# A nanobody at the strand and helix of a UPF0033 domain

The starting design is a 121-residue nanobody that sits against a UPF0033 domain-containing protein, mainly through CDR2 and CDR3. All structures and binding outcomes here are computed predictions, and none comes from an experiment.

Target sequence: MTGLKCPLPALKTRKALQSLRPGQRLEVCCTDPLAVIDIPNLIRETGDQVEIVERSEHRILFLIEKTMSGTQ

Starting nanobody: EVQLVESGGGLVQAGGFLRLSCELRGSKAEDHFIAWFRQAPGKEREFVAGMLDFIITAEFVKGRFTISRDNAKSTVYLQMSSLKPEDTAIYFCARLREGGNYVDERDFDYWGRGTQVTVSS

Predicted complex (target, then binder):
């Protein structure tokens, strides 16, 4: 992902997710090992879905999908 | 004066690939959320993908298109692969206004003229 900056601030992640329609996806790139805890915890609070789609020595790439239950 | 200039469209066979480019003039691509929209004949303009520090993609993209940015060239790219006839459309790039919704075309204040992508079977 060219041009991504990690870690993405929680505020920006929340705001981006609120703009999404159900089924749309948000990709977030992080280099901080603590993101493996912080990002999933954030997404459980919003009720959307998250998975790790790439995990390497250099970065962790999260794929977040907007669900209907998370639109409140 | 902000200007968005698309290029890279064309005719390609199904299963092929294209890379679209959107050059921002008078503005830095890294400072704004820049998105691609598309409009097929008889359909409304729909969000495809956009980026700033993060990436948003439409459901139908499903890993086939990759958005990226070259800050030195102030250019945003849409790498399109596994192209289908359903992807035939005019592709536009656009810049989001301050405080706008990332996927709502009405909140984008600068638009390119569009580049035609035609996918034949």
């Amino acid at each position: 992902m060219t041009g991504l900056k990690c870690p993405l601030p929680a505020l920006k992640t929340r705001k981006a997710l609120q703009s999404l329609r159900p089924g749309q996806r948000l990709e977030v790139c992080c280099t901080d090992p603590l993101a493996v805890i912080d990002i999933p915890n954030l997404i459980r609070e919003t009720g959307d879905q998250v998975e790790i789609v790439e995990r390497s020595e250099h970065r962790i790439l999260f794929l977040i999908e907007k669900t209907m239950s998370g639109t409140q | 004066e902000v200007q968005l200039v698309e290029s890279g469209g064309g005719l390609v066979q199904a299963g092929g690939f294209l890379r679209l480019s959107c050059e921002l003039r008078g503005s830095k691509a890294e400072d704004h959320f820049i998105a691609w929209f598309r409009q097929a004949p008889g359909k409304e303009r729909e969000f495809v993908a956009g980026m700033l520090d993060f990436i948003i993609t439409a459901e139908f993209v499903k890993g086939r298109f990759t958005i990226s940015r070259d800050n030195a060239k102030s250019t945003v790219y849409l790498q399109m692969s596994s192209l289908k006839p359903e992807d035939t459309a005019i592709y536009f790039c656009a810049r989001l206004r301050e405080g706008g919704n990332y996927v709502d075309e009405r909140d984008f204040d600068y638009w390119g003229r569009g580049t035609q992508v035609t996918v034949s079977s």

Numbering is sequential along each chain and follows no antibody scheme. CDR2 lies along a target strand, with binder I55 and T57 making backbone hydrogen bonds to target E27 and R25, respectively. Binder F54 rests on target L8, A16 and L26, and I56 on target L20. Binder D53 forms a salt bridge with target K12, while E59 lies against target G23.

From CDR3, N101 meets S19 on a target helix, Y102 covers target A16 and S19, and V103 leans on R21 in the loop that follows. Framework R69 hydrogen-bonds to the backbone of target G3.

## 1. L52N and V103T

With L52N and V103T, the predicted association with the target improves. In CDR2, L52 only grazes target G3 and L4, and the asparagine makes no lasting contact. In CDR3, threonine trades valine's packing on target R21 for a hydrogen bond to the backbone of target S19.

Threonine keeps valine's branched shape and adds a hydroxyl, which plausibly suits the exposed backbone at a helix end. The substitutions arrive together, though, so neither can take the credit alone. This candidate becomes the current lead.

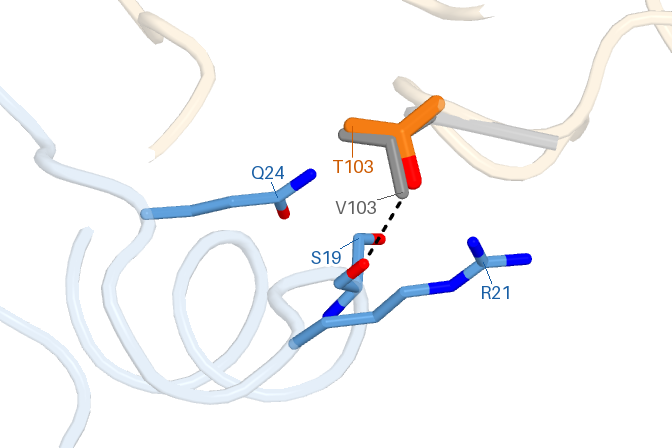
V103T beside target S19, R21 and Q24, with the old side chain in gray, the new one in orange and target residues in blue. Throughout, dashed lines are the polar contacts of just the one model drawn; the discussion ignores those that don't recur across predictions.

## 2. T57S

T57S is evaluated for its effect on binding, and the computed call is neutral. This CDR2 residue bonds to target R25 through its backbone, and serine does the same, so threonine's methyl group appears dispensable. Elsewhere, binder T103 loses its hydrogen bond to target S19 at no clear cost, a reason not to make too much of that bond. The current lead keeps T57.

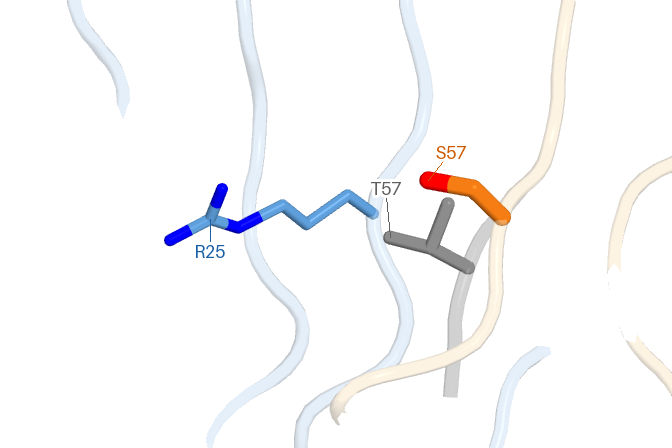
T57S, shown with target R25.

## 3. T57V

When T57V is modeled, the complex is strongly destabilized. The backbone bond to target R25 survives, so the contacts do not explain the loss. Valine is about the size of threonine but lacks the hydroxyl that serine retains. That group may therefore matter, perhaps for solvation or for the shape of CDR2. The substitution is dropped.

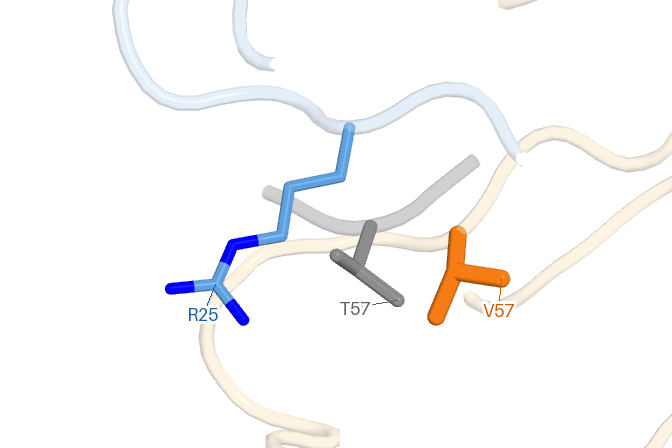
T57V, shown with target R25.

## 4. E59Y

Following E59Y, the complex is predicted to be much less stable. Glutamate at this CDR2 position lies against target G23, whereas tyrosine settles on target R25. Glycine allows a close approach, and a bulky ring may fit that spot poorly. Losing the negative charge near an arginine-bearing stretch of the target could also contribute. E59 stays.

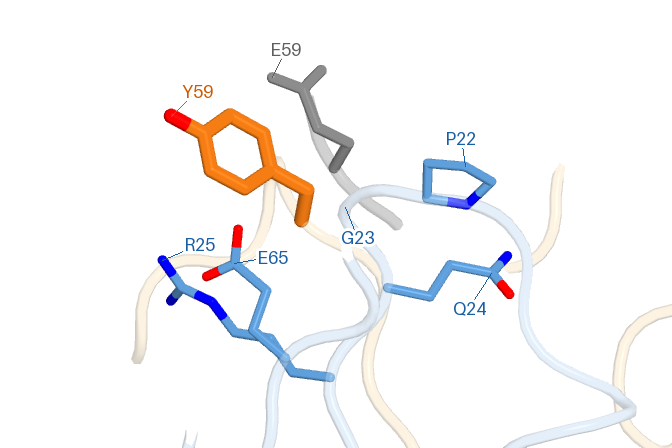
E59Y with target P22, G23, Q24, R25 and E65.

## 5. I56V

Per the model, I56V probably impairs recognition of the target, and by a wide margin. In the current lead, this CDR2 isoleucine touches target L20 and L26. Valine, a carbon shorter, reaches only L20.

The effect extends to CDR3, where N101 loses its packing on target S19 and T103 its hydrogen bond to that residue. The full isoleucine may help seat both loops on the target, and it is retained.

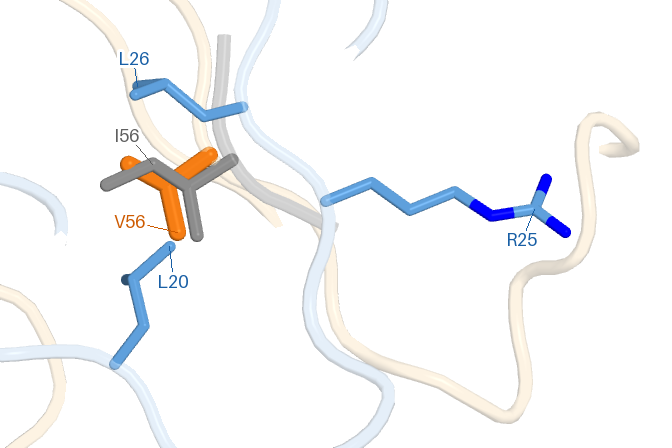
I56V beside target L20, R25 and L26.

## 6. F33Y

With F33Y, the modeled association improves. Neither ring at this CDR1 position makes sustained contact with the target, so the interface offers no direct explanation. The added hydroxyl might suit a partly exposed site or help organize the neighboring loops, but that is conjecture. Y33 joins N52 and T103 in the current lead.

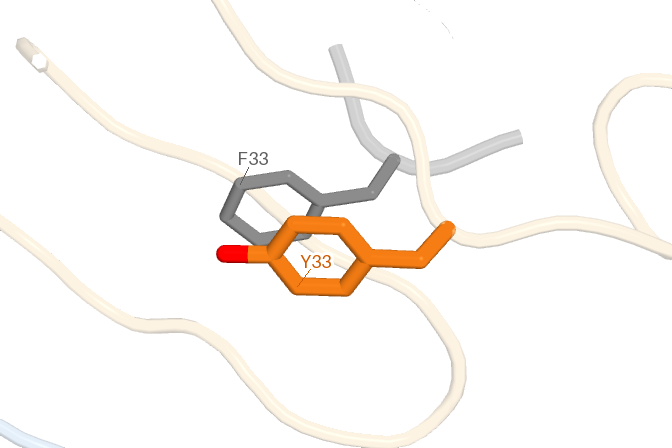
F33Y, with no target residue near enough to be drawn.

## 7. T57S alongside Y33

T57S is evaluated again, now with Y33 present, and the predicted effect on binding is neutral. Serine preserves the backbone bond to target R25, and this time nothing is lost elsewhere. Tolerance in both backgrounds supports the idea that a small hydroxyl-bearing side chain is enough here. With no gain on offer, the current lead is unchanged.

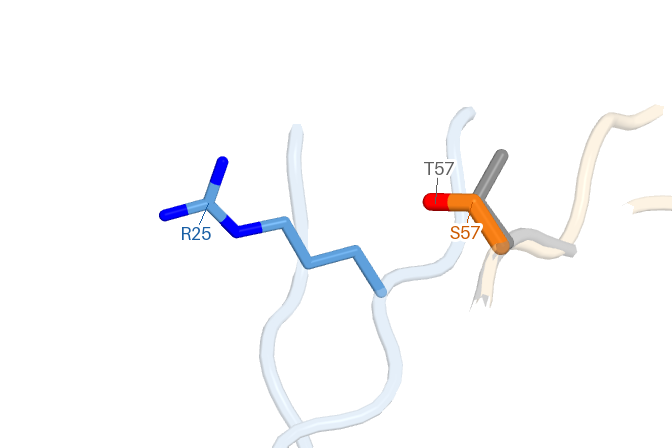
T57S next to target R25.

## 8. F54Y

When F54Y is modeled, the complex is greatly destabilized. In the current lead, this CDR2 phenylalanine lies on target A16 and L26, spanning helix and strand. With tyrosine, the nanobody cannot be placed reliably, so there are no new contacts to interpret.

A reasonable inference is that this nonpolar site has neither room nor a partner for a hydroxyl. The same chemical change that helps at binder position 33 is costly here, and F54 is kept.

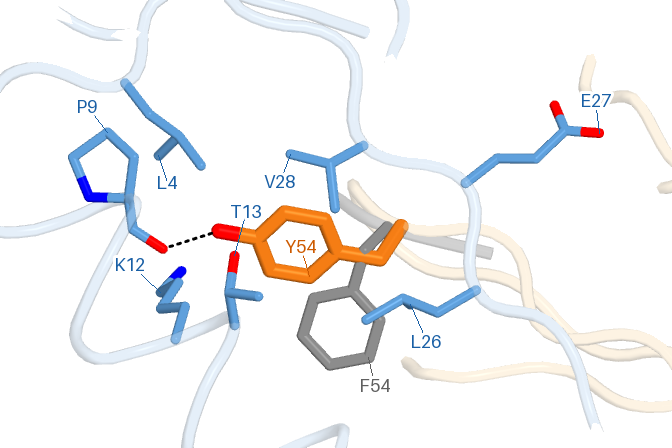
F54Y among target L4, P9, K12, T13, L26, E27 and V28.

## 9. I56V and T57N

Following I56V and T57N, the computed complex is far less stable. Binder V56 still touches target L20, as I56 does in the current lead. Binder N57 keeps the backbone bond to target R25 and adds a hydrogen bond to target E27.

The contacts alone would not suggest a loss, but an extra hydrogen bond is no guarantee of a better design. Since I56V was already damaging alone, it may account for the result, and the effect of asparagine cannot be separated out. Neither is carried forward.

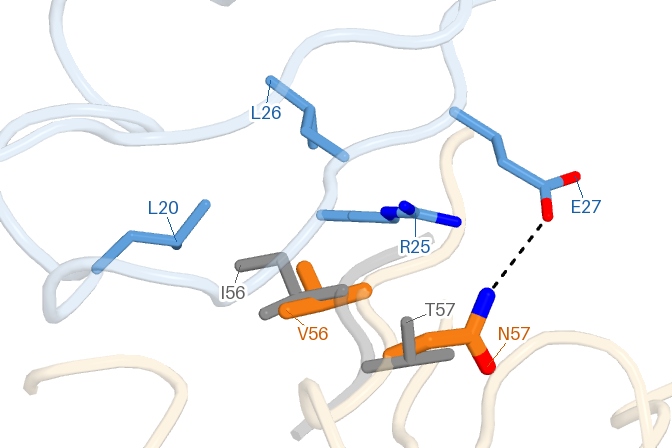
I56V and T57N with target L20, R25, L26 and E27.

## 10. M51I

Per the model, M51I probably leaves recognition intact. Methionine at this CDR2 position only brushes target L4, and isoleucine has no persistent contact. That glancing touch seems to contribute little, and a branched hydrophobic residue serves about as well. The current lead keeps M51.

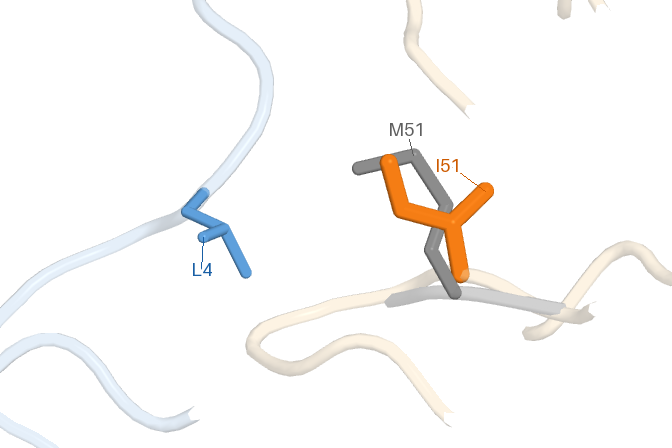
M51I near target L4.

## 11. Y102A

With Y102A, the predicted association deteriorates sharply. This CDR3 tyrosine lies across target A16 and S19 and makes a backbone hydrogen bond to S19. The alanine candidate has no dependable bound arrangement.

Small residues on a helix leave a shallow surface that an aromatic ring can cover well. Cutting the ring back to a methyl group probably removes an anchor for CDR3. Y102 stays.

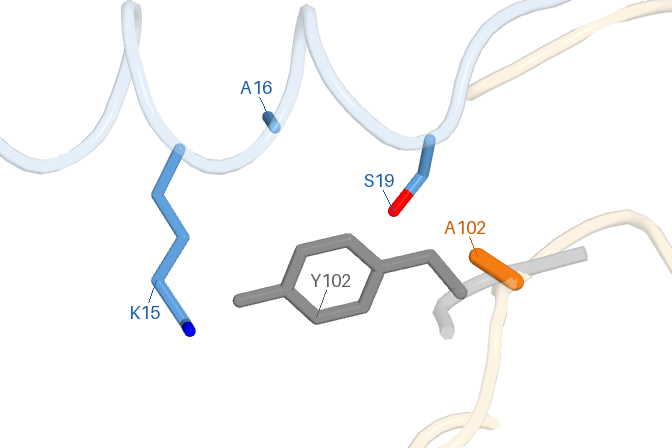
Y102A beside target K15, A16 and S19.

## 12. Y102V

Y102V is evaluated for binding, and the computed call is strongly unfavorable. Again the model finds no trustworthy placement, where tyrosine gives a defined fit on target A16 and S19. Valine is more hydrophobic than alanine, but it is short and branches near the backbone. Together these candidates suggest a need for tyrosine's reach or flat face, though they do not separate the ring from its hydroxyl. The current lead stands.

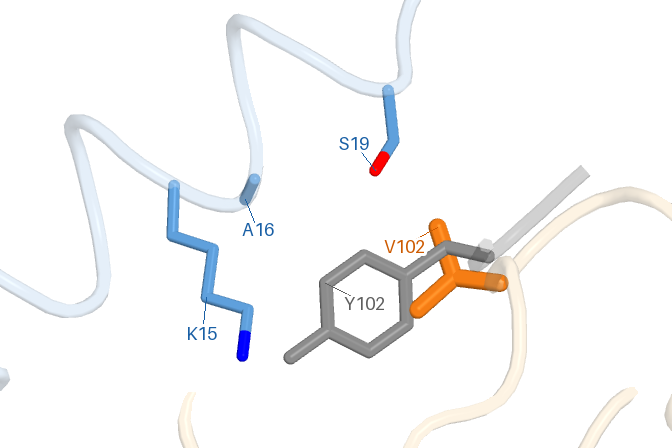
Y102V beside target K15, A16 and S19.

## 13. T103I

When T103I is modeled, the complex is markedly destabilized. The CDR3 threonine's hydrogen bond to the target S19 backbone gives way to isoleucine packing against target S19, R21 and Q24.

These neighbors are all polar, and a larger hydrocarbon may shield them from water without offering a bond in return. Because the S19 bond disappears harmlessly in candidate 2, bulk and polarity seem a likelier explanation than that bond alone. T103 is retained.

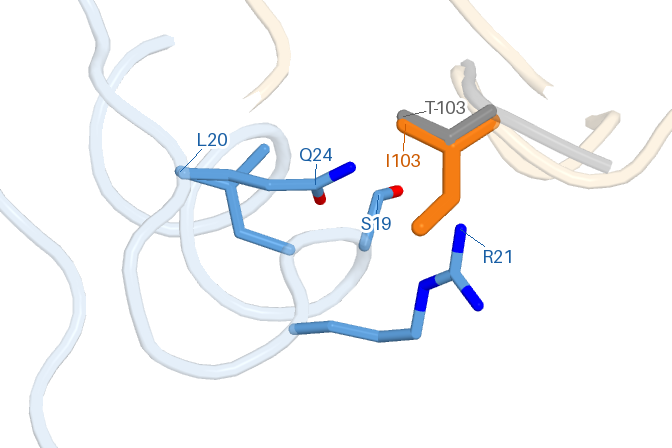
T103I among target S19, L20, R21 and Q24.

## 14. E59M

Following E59M, the modeled complex is much less stable. Methionine lies against target G23 just as glutamate does, so packing does not account for the difference. Both a flexible chain and an aromatic ring have now fared poorly at this CDR2 position. Each removes the carboxylate, which points to its charge or polarity as the useful feature, even though no salt bridge is seen. E59 remains.

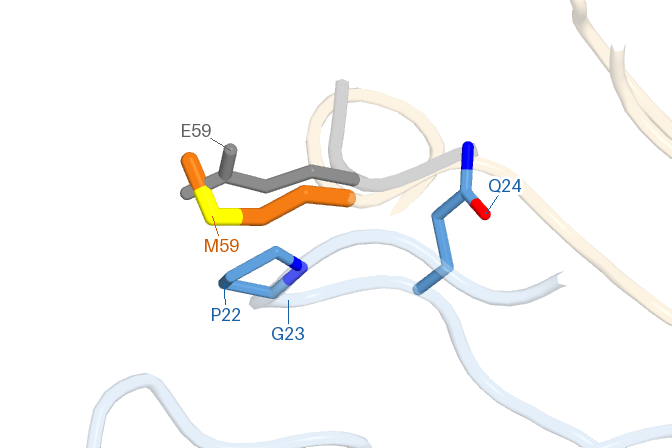
E59M with target P22, G23 and Q24.

## 15. M51L

Per the model, M51L probably preserves recognition of the target. Leucine exchanges methionine's faint contact with target L4 for equally faint ones with target T2 and G3. Elsewhere, binder F54 gains packing on target L8, while framework R69 comes close to the like charge of target K5. These changes may offset each other, or both may be minor. The substitution is not adopted.

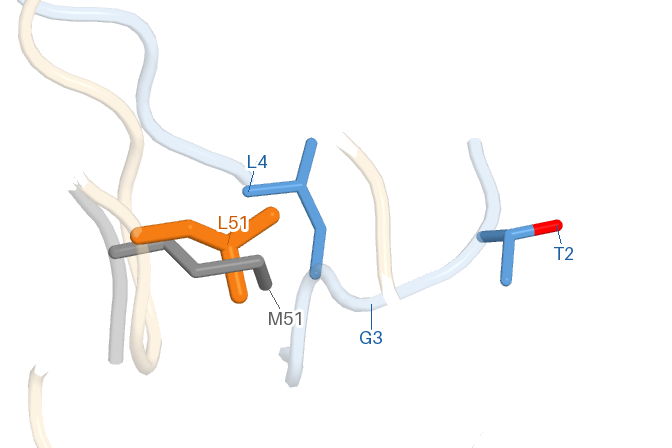
M51L near target T2, G3 and L4.

## 16. L96N

With L96N, the predicted association improves. Neither leucine nor asparagine at this CDR3 position stays in contact with the target, so the contacts leave the gain unexplained. A smaller polar residue might favor a loop conformation that presents binder Y102 and T103 well. This candidate becomes the current lead.

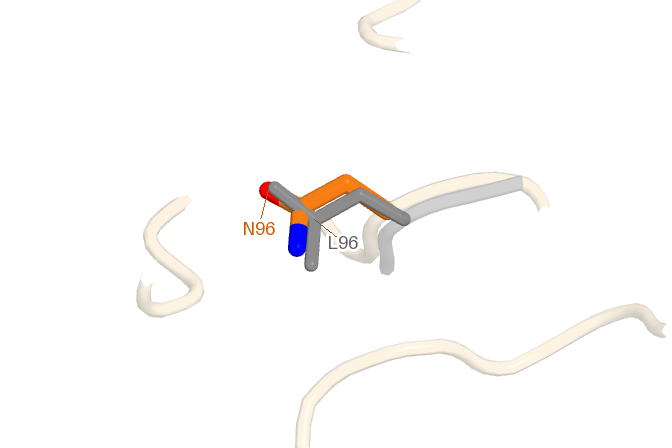
L96N, with no target residue close enough to appear.

## The final design

The best design overall is candidate 16, which carries F33Y, L52N, L96N and V103T and is predicted to bind far better than the start. Its interface is modeled with confidence. Of the changed residues, only T103 is in steady contact with the target.

Final nanobody: EVQLVESGGGLVQAGGFLRLSCELRGSKAEDHYIAWFRQAPGKEREFVAGMNDFIITAEFVKGRFTISRDNAKSTVYLQMSSLKPEDTAIYFCARNREGGNYTDERDFDYWGRGTQVTVSS

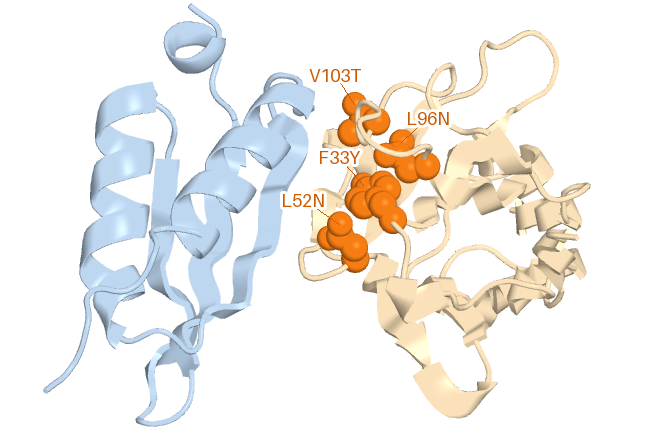
The whole final complex, with the target in pale blue, the binder in pale orange and the side chains that differ from the start as orange spheres.

## What this target wants

The predictions favor a CDR2 that pairs with the target strand, through the backbones of binder I55 and T57 against target E27 and R25. They favor phenylalanine at binder position 54, over target A16 and L26, and isoleucine at 56, against target L20. Position 57 does well with threonine or serine, and 59 with glutamate. Binder D53 keeps its salt bridge to target K12, although no candidate tests its importance.

In CDR3, the predictions favor tyrosine at 102 across the target helix and a small polar residue, threonine, at 103 near the helix end. They argue against adding a hydroxyl at 54, shortening 56 or 102, placing valine at 57 or isoleucine at 103, and replacing the acid at 59 with tyrosine or methionine.

Binder position 51 accepts methionine, isoleucine or leucine about equally. Every improved candidate leaves the central hydrophobic residues alone and includes a more polar residue at a loop position with little or no target contact, so such positions look the most promising for further predicted gains.